# Side-chain swaps in an antibody against 5-formyltetrahydrofolate cyclo-ligase

An arginine on a loop of the target, 5-formyltetrahydrofolate cyclo-ligase from Bacillaceae, lay at the heart of a site bordered by hydrophobic patches and a lysine-rich helix. The binder was an antibody Fv. All structures and binding effects reported here were computed, and none was measured.

Target: MVDKKQLRKMIMQQLTEMPSEQYTSLSEKLASQLFLTSHWQQSKVVALTISRFPEVDTFPIINKAWSEGKQVAIPKCLPKTREMNFRIFSSYDNLEVVYSGLQEPVVDKTKSVQPSEIDLLIVPGVAYTLKGDRIGFGGGYYDRYLVDYNGFTLSLAFPQQVVNKIPLDQHDLPVQKIITITE

Starting binder: VH: QVQLVESGPEMRKPGESLKISCKTSGYAMRISYVAWVRQLPGKGLQWMGIIFPALGTPRYHPSVQGHVTMSTDSSLTTAYLQWSSLKASDTGIYYCARPVGFGFIDMGINSWGQGTLVTVSS VL: DIQLTQSPDSLAVSLGERATINCKSSQSLLDEDTDDNLLAWYQHKSGQPPKLLFFWALGRVSGVSDRFSGSGSGTDFTLTIDNLQAEDVALYYCQHLLGDNRNFGQGTKLEIK

Predicted starting complex, target first:
Amino acid sequence: MVDKKQLRKMIMQQLTEMPSEQYTSLSEKLASQLFLTSHWQQSKVVALTISRFPEVDTFPIINKAWSEGKQVAIPKCLPKTREMNFRIFSSYDNLEVVYSGLQEPVVDKTKSVQPSEIDLLIVPGVAYTLKGDRIGFGGGYYDRYLVDYNGFTLSLAFPQQVVNKIPLDQHDLPVQKIITITE
Amino acid sequence: QVQLVESGPEMRKPGESLKISCKTSGYAMRISYVAWVRQLPGKGLQWMGIIFPALGTPRYHPSVQGHVTMSTDSSLTTAYLQWSSLKASDTGIYYCARPVGFGFIDMGINSWGQGTLVTVSS
Amino acid sequence: DIQLTQSPDSLAVSLGERATINCKSSQSLLDEDTDDNLLAWYQHKSGQPPKLLFFWALGRVSGVSDRFSGSGSGTDFTLTIDNLQAEDVALYYCQHLLGDNRNFGQGTKLEIK
């Protein structure tokens, strides 16, 4: 078993090498599987991230949520405390680029939501097991948020991101469901 | 693979305007940052800044702030680098590039355009 | 603003020998959350765009020969090319990945001699 740092590098390297057509096709398949779940269909407020390559493409998911009348929340990070404030946004005009190139909601154009108001949280990560174990990008933002979140959690995983075992530590919190692509 | 195709070589005189382009293929443009990197004669690679095409908001390196404009088209297929008034010192090769990473941690630039030679002389 | 200084500016190394290129950062590039250093290495051959060799100092990109290795941490980093081949003639750059002003080093020219 490789250590967590080495596993993260291996997976991220494999993902960055994905052909553009495969990336698009796999992202579309993952979104389609998501839309068929009861958790998606029953949710009114969905929380997720704004993706960038090679993360699973979340733009079709955001657009689908809006077309169905769902509210979409995205995180604003608070670096001092490593906390996240999820905020409802209704248009890509509600976003700004912050330091490091991350896209975050503009406070004046969005409204805060509490964890109890989010029906479905789509949790990002680098690697997963089918049991729901995951490792993230570092910083522990989602692991911290998940402590007090009691709604449903799932992650979308490209095949390269699914592994048999992950070297976990006491701060790595799982998700309830992994959506991936099987042959 | 991500493809970045730049416009061809340009020749201009000082004081003239110029807009060069970088066309990206496929879906990656909408979810990717576009960086601009230049190489001036006798110099190494110089970071110029980034733009996120979906938002159209650039972040410029101080050395080019106020001198160039980075933008994208409404269809999110093309990024632009533009001068309203060129200087001879702008002569060089200009690359568009695609940084990659997860969240707020970058892994570097894994895809580059072929470079656009810009020559500014009287 | 973080400055990167490479040494040497130019280097001539015989075929089959080892080339060593150093990069020094004005500030630590260690990311305490991931324990990785936010530094990349590039190869730039004449007439071609730059090519990423390593991410986070030590992460070799697929297709990069195992003759290349990265090392270092904090402020001091090294790119090593073992068993030097004619195809390795190029300019080599380090780049930091911390923040918005992602400066490159000034470059190191590698030649066969």

Heavy- and light-chain residues carry the prefixes H: and L:, target residues carry none, and numbering is sequential along each chain. Each design was compared with the parent sequence, the best obtained up to that point.

## Design 1: H:Phe102Met

H:Phe102Met was expected to leave binding about as it was, and was not kept. In CDR-H3, methionine occupied the same pocket as phenylalanine, formed by Met12, Leu15, Pro54, Glu55 and Phe137. A flexible hydrophobic chain could apparently stand in for the ring.

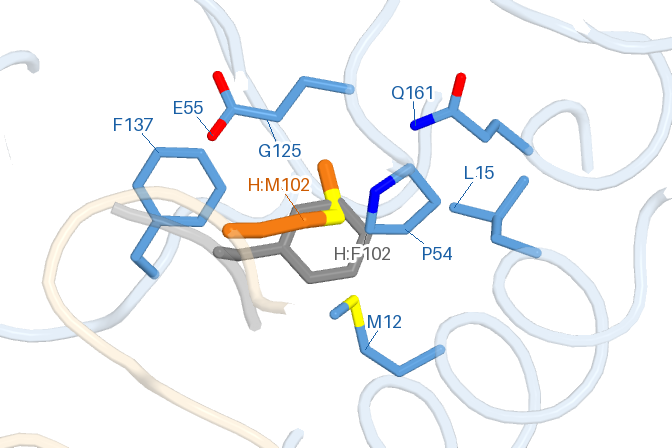
H:Phe102Met near Met12, Leu15 and Phe137, with the old side chain gray, the new one orange and target residues blue. Throughout, dashed lines are the polar contacts of just the one model drawn; a bond that most other predictions lack is treated as absent in the text.

## Design 2: H:Leu55Ile and H:Val100Arg

For H:Leu55Ile with H:Val100Arg, predicted binding was essentially unchanged, so the parent sequence stayed. The CDR-H2 isoleucine kept Leu95 and Gln103 but traded Glu96 for Phe59 and Tyr92. In CDR-H3, arginine replaced valine's packing against Thr16 and Phe53 with a hydrogen bond to Thr16. The salt bridge from H:Asp106 to Arg52 disappeared, and gains and losses may have cancelled.

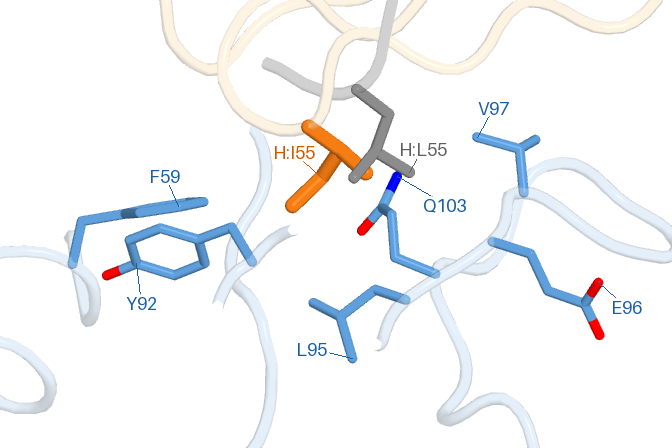
H:Leu55Ile beside Phe59, Tyr92 and Leu95.

## Design 3: H:Ile31Val and H:Tyr33Phe

With H:Ile31Val and H:Tyr33Phe in CDR-H1, binding was expected to increase, and both were carried forward. Valine retained isoleucine's contacts with Tyr23, Phe53 and Phe59, including the backbone hydrogen bond to Phe53, and also reached Arg52. Phenylalanine lay against Arg52 and Gly101 as tyrosine had, without the hydrogen bond to the Gly101 backbone. The hydroxyl thus seemed dispensable, although neither swap could be credited alone.

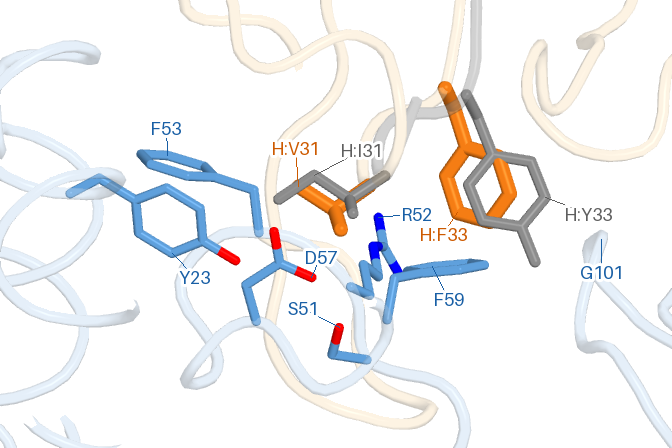
H:Ile31Val and H:Tyr33Phe around Arg52, Phe53 and Gly101.

## Design 4: H:Arg59Tyr and H:Ile105Leu

Swapping in H:Arg59Tyr and H:Ile105Leu gave a stronger predicted binder, which became the parent sequence. The CDR-H2 tyrosine rested on Val97, as arginine had. In CDR-H3, isoleucine had only grazed Arg52 and Phe137, whereas leucine settled against Phe137. Moving the branch away from the backbone may have improved this hydrophobic fit, but the swaps were not separated.

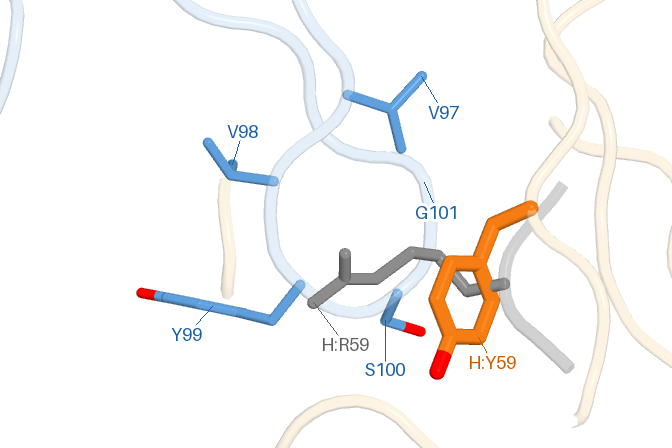
H:Arg59Tyr next to Val97 and Val98.

## Design 5: H:Leu105Trp and L:Asp33Glu

H:Leu105Trp with L:Asp33Glu was expected to weaken binding greatly, and was discarded. Tryptophan kept the Phe137 contact and added a hydrogen bond to its backbone. The CDR-L1 glutamate preserved aspartate's salt bridge to Arg82 and contact with Gly139, but left Gly138. These small changes did not explain so large a loss; enlarging two residues beside the same target loop may have crowded it.

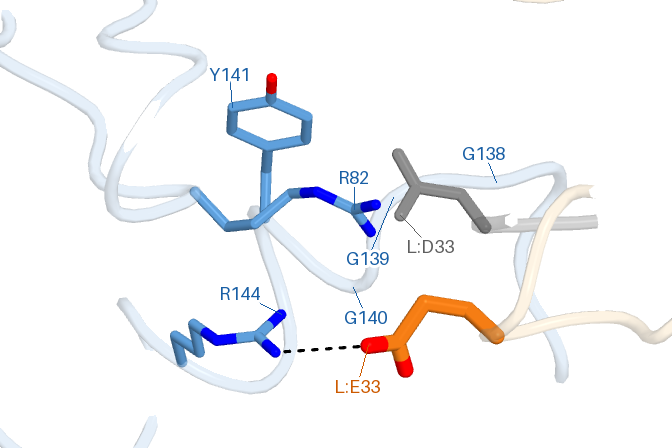
L:Asp33Glu near Arg82, Gly138 and Gly139.

## Design 6: H:Tyr59Asn and H:Gly101Tyr

For H:Tyr59Asn with H:Gly101Tyr, predicted binding deteriorated sharply, and neither was kept. The short, polar asparagine lost tyrosine's contact with Val97. In CDR-H3, glycine had merely brushed Arg52, Phe53 and Pro54, while the new tyrosine pressed against Arg52 and the target's Gly101. Lost hydrophobic cover, or bulk where the loop needed glycine's flexibility, could have been responsible.

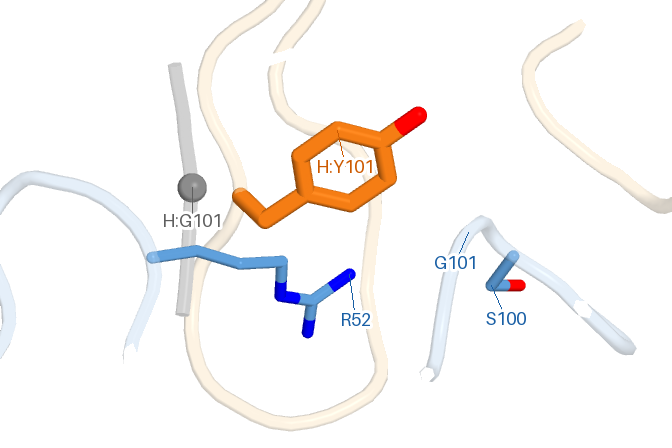
H:Gly101Tyr beside the target's Arg52, Ser100 and Gly101.

## Design 7: H:Met29Phe

Once H:Met29Phe was introduced, binding was expected to increase, and the swap was retained. Neither side chain at this CDR-H1 position touched the target consistently. Elsewhere, H:Phe104 gained Tyr141 and H:Val100 lost Phe53. The effect was presumably indirect, perhaps through firmer support of the loop within the antibody.

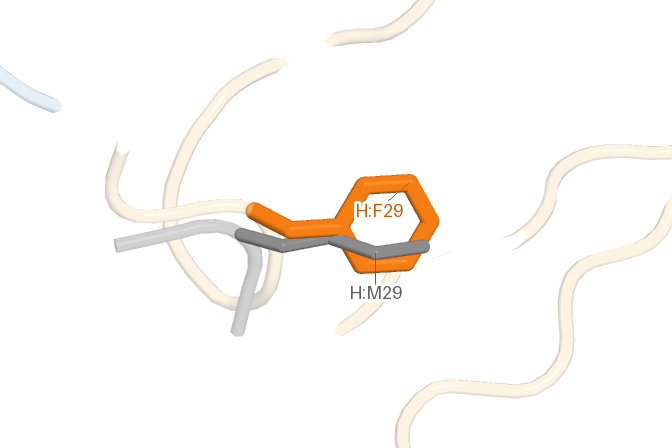
H:Met29Phe, with no target residue close enough to be drawn.

## Design 8: H:Phe33Ser and L:Phe55Thr

Swapping in H:Phe33Ser and L:Phe55Thr left a far weaker predicted binder, which was dropped. The heavy-chain ring had covered Arg52 and Gly101, and the light-chain framework ring had lain against Lys9 and Gln13. Neither small polar replacement held any steady target contact, so the pair probably left gaps in two parts of the interface.

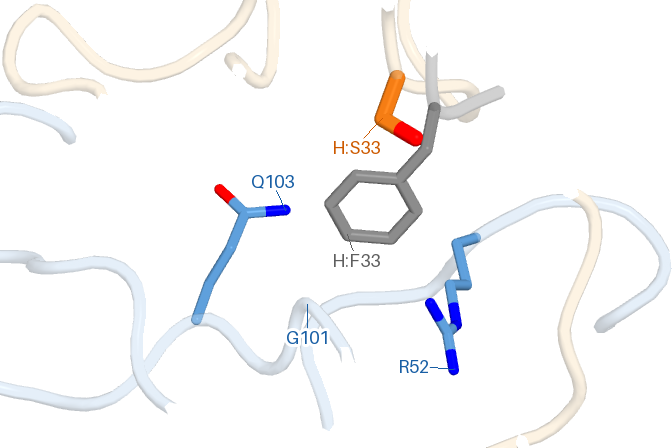
H:Phe33Ser near Arg52, Gly101 and Gln103.

## Design 9: H:Tyr27Asn and H:Phe102Ile

H:Tyr27Asn with H:Phe102Ile was expected to weaken binding, and the parent sequence stayed. In CDR-H1, tyrosine had scarcely reached Ser20, whereas asparagine made a backbone hydrogen bond to it and touched Thr24. Isoleucine kept Met12, Glu55 and Phe137 and gained Val126, but lost Leu15 and Pro54. Its shorter, branched chain may have underfilled the pocket, though either swap could have caused the decline.

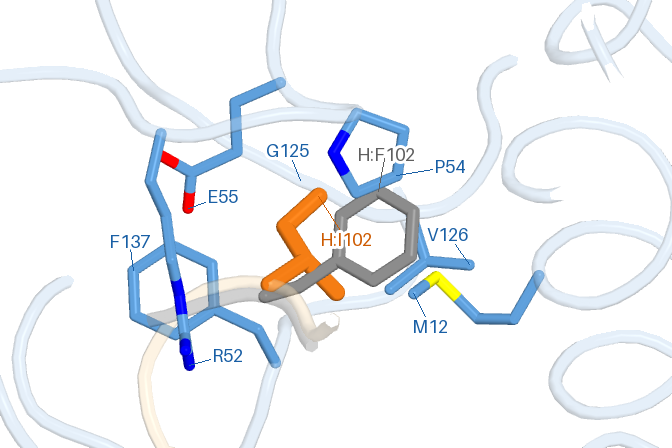
H:Phe102Ile among Met12, Pro54, Val126 and Phe137.

## Design 10: H:Tyr59Arg and H:Phe102Met

For H:Tyr59Arg with H:Phe102Met, predicted binding improved, and both were carried forward. Tyrosine was by then only skimming Val97; the restored arginine lay along Val97 and Val98 and hydrogen-bonded to the Val97 backbone. Methionine kept all of phenylalanine's pocket contacts and added Val126, while H:Gly101 gained a backbone hydrogen bond to Arg52. Methionine had been neutral in design 1, and arginine had been replaced in the successful design 4, so their value probably depended on the surrounding sequence.

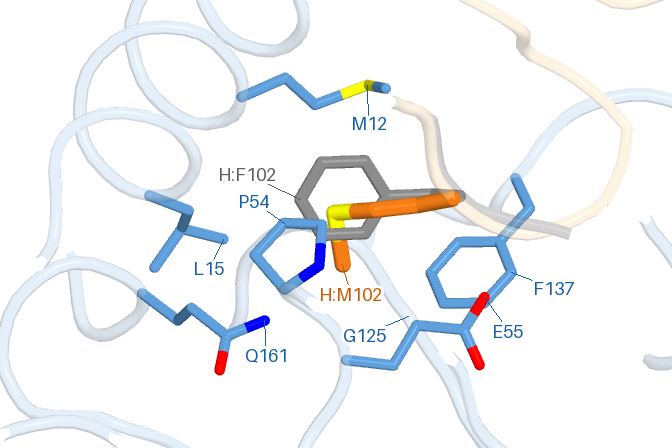
H:Phe102Met among Met12, Leu15, Pro54 and Phe137.

## Design 11: H:Leu105Trp and L:Gly99Leu

With H:Leu105Trp and L:Gly99Leu, binding was expected to fall steeply, and the pair was rejected. Tryptophan again bonded to the Phe137 backbone, but surrendered leucine's contacts with Arg8 and Met12. The CDR-L3 leucine rested on Tyr99, which glycine had hardly reached. H:Met102 also lost Val126, and H:Gly101 its bond to Arg52. Together with design 5, this suggested that tryptophan was too bulky here, although it was never tested alone.

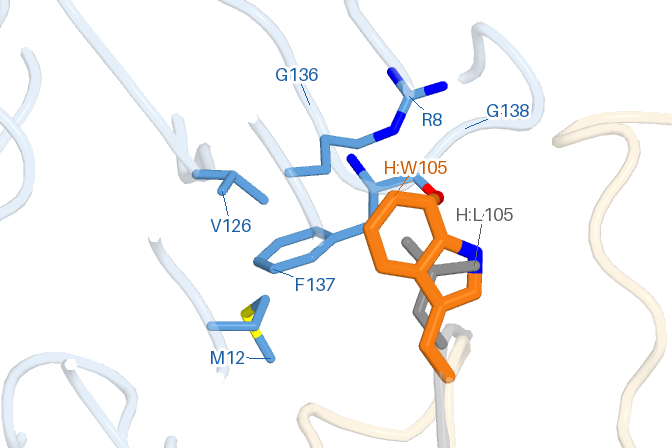
H:Leu105Trp near Arg8, Met12 and Phe137.

## Design 12: L:Thr34Ser and L:Phe55Leu

Swapping in L:Thr34Ser and L:Phe55Leu left an about equally good predicted binder, and the parent sequence stood. In CDR-L1, serine exchanged threonine's packing against Arg8 for a backbone hydrogen bond to it. Leucine lost the ring's contacts with Lys9 and Gln13. Those contacts therefore seemed expendable, which cast more suspicion on H:Phe33Ser in design 8.

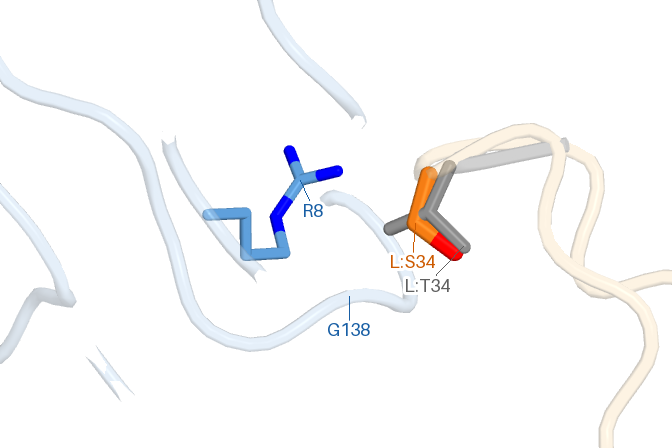
L:Thr34Ser beside Arg8 and Gly138.

## Design 13: H:Ser32Tyr and L:Asp36Asn

H:Ser32Tyr with L:Asp36Asn was expected to weaken binding severely, and was discarded. The variant could not be placed reliably on the target, so its contacts were unknown. In the parent sequence, the CDR-H1 serine had just reached Phe53, and the CDR-L1 aspartate had formed salt bridges with Arg8 and Lys9. Removing that negative charge or forcing a ring into serine's space were both plausible causes.

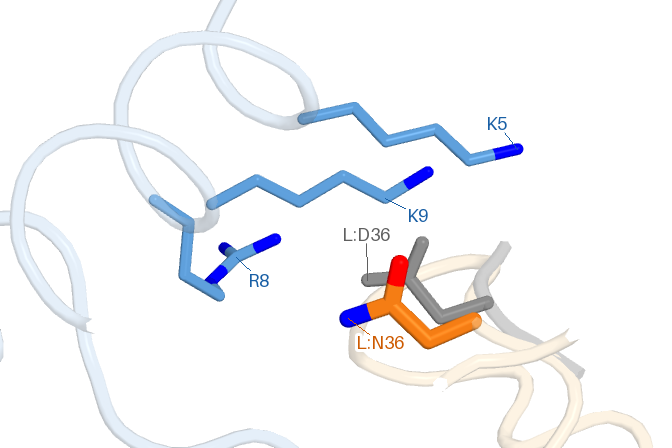
L:Asp36Asn near Lys5, Arg8 and Lys9, with the variant laid onto the parent sequence's pose.

## Design 14: H:Val31Phe and L:Arg102His

For H:Val31Phe with L:Arg102His, predicted binding was much poorer, and neither was kept. Phenylalanine preserved the backbone bond to Phe53 and the Phe59 contact, but exchanged Tyr23 for Asp57. In CDR-L3, arginine had bonded to the Tyr99 backbone and rested on Ser100, while histidine made no lasting contact. The ring may have been too large for valine's niche, or histidine too short.

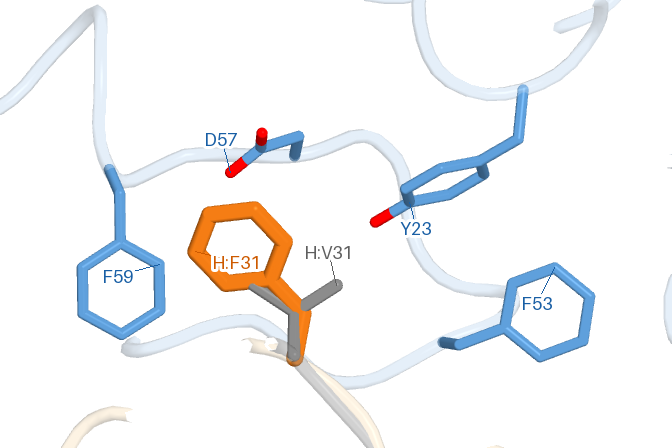
H:Val31Phe among Tyr23, Phe53, Asp57 and Phe59.

## Design 15: H:Phe33Asp and H:Thr57Ser

With H:Phe33Asp and H:Thr57Ser, binding was expected to decrease, and the parent sequence stayed. Aspartate formed a salt bridge with Arg52 in place of the ring's packing against Arg52, Val97 and Gly101. The CDR-H2 serine contacted Val97, which threonine had only brushed. Charge pairing, which carries a cost in displaced water, apparently did not make up for the lost aromatic cover, although the serine's share was unknown.

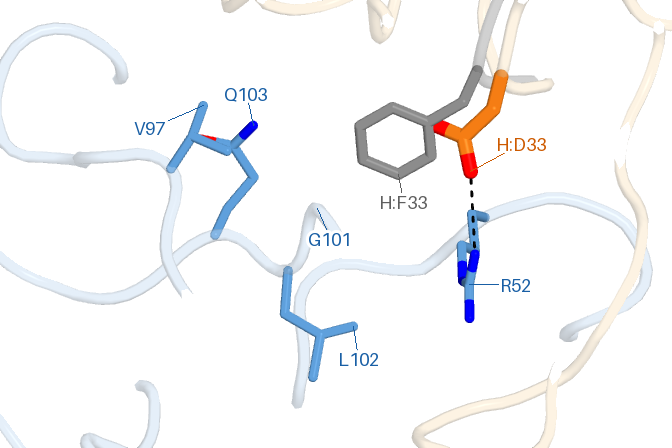
H:Phe33Asp near Arg52, Val97 and Gly101.

## Design 16: H:Tyr27His

Swapping in H:Tyr27His gave a weaker predicted binder, which was not retained. Like asparagine in design 9, histidine gained a backbone hydrogen bond to Ser20 and contact with Thr24, where tyrosine had hardly engaged the target. Elsewhere, H:Phe52 lost Arg52 and H:Leu105 lost Met12, while other packing appeared. The local contacts did not explain the decline; tyrosine may have helped to shape CDR-H1.

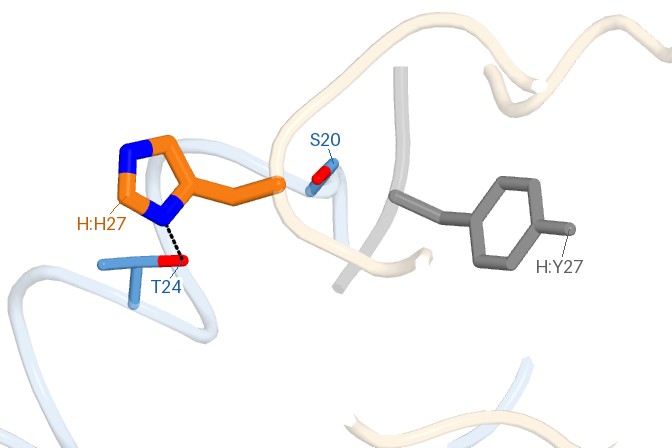
H:Tyr27His near Ser20 and Thr24, with the old binder laid onto the new pose.

## The final design

Design 10 was the best overall, with a confidently modelled interface and far better predicted binding than the start. It carried H:Met29Phe, H:Ile31Val, H:Tyr33Phe, H:Phe102Met and H:Ile105Leu, with H:Arg59 restored and the light chain unchanged.

Final binder: VH: QVQLVESGPEMRKPGESLKISCKTSGYAFRVSFVAWVRQLPGKGLQWMGIIFPALGTPRYHPSVQGHVTMSTDSSLTTAYLQWSSLKASDTGIYYCARPVGMGFLDMGINSWGQGTLVTVSS VL: DIQLTQSPDSLAVSLGERATINCKSSQSLLDEDTDDNLLAWYQHKSGQPPKLLFFWALGRVSGVSDRFSGSGSGTDFTLTIDNLQAEDVALYYCQHLLGDNRNFGQGTKLEIK

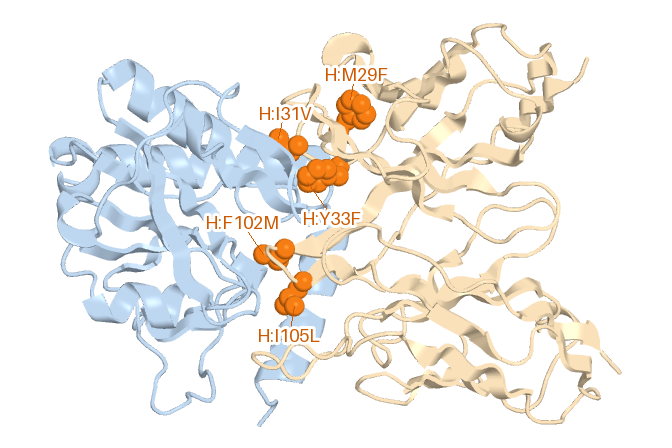
The final complex, with the target pale blue, the binder pale orange and side chains that differ from the start as orange spheres.

## What the predictions favored

The predictions favored surrounding Arg52 with aromatic rings at H:33 and H:52 and backbone hydrogen bonds from H:Gly101 and H:Gly103. The pocket lined by Met12, Leu15 and Phe137 suited methionine or phenylalanine at H:102, with leucine alongside at H:105. A compact valine at H:31 fitted against Tyr23 and Phe59. In the final sequence, the long arginines at H:59 and L:102 reached the backbone of Val97 and Tyr99, and L:Asp36 complemented Arg8 and Lys9. Aromatic residues at H:27 and H:29, tyrosine and phenylalanine respectively, were preferred despite little direct contact.

Mostly on the evidence of paired swaps, the predictions argued against small polar residues at H:33, asparagine at H:59, loss of the L:36 charge, and added bulk at H:31, H:32, H:101, H:105 or L:99. A new hydrogen bond or salt bridge did not by itself signal better predicted binding.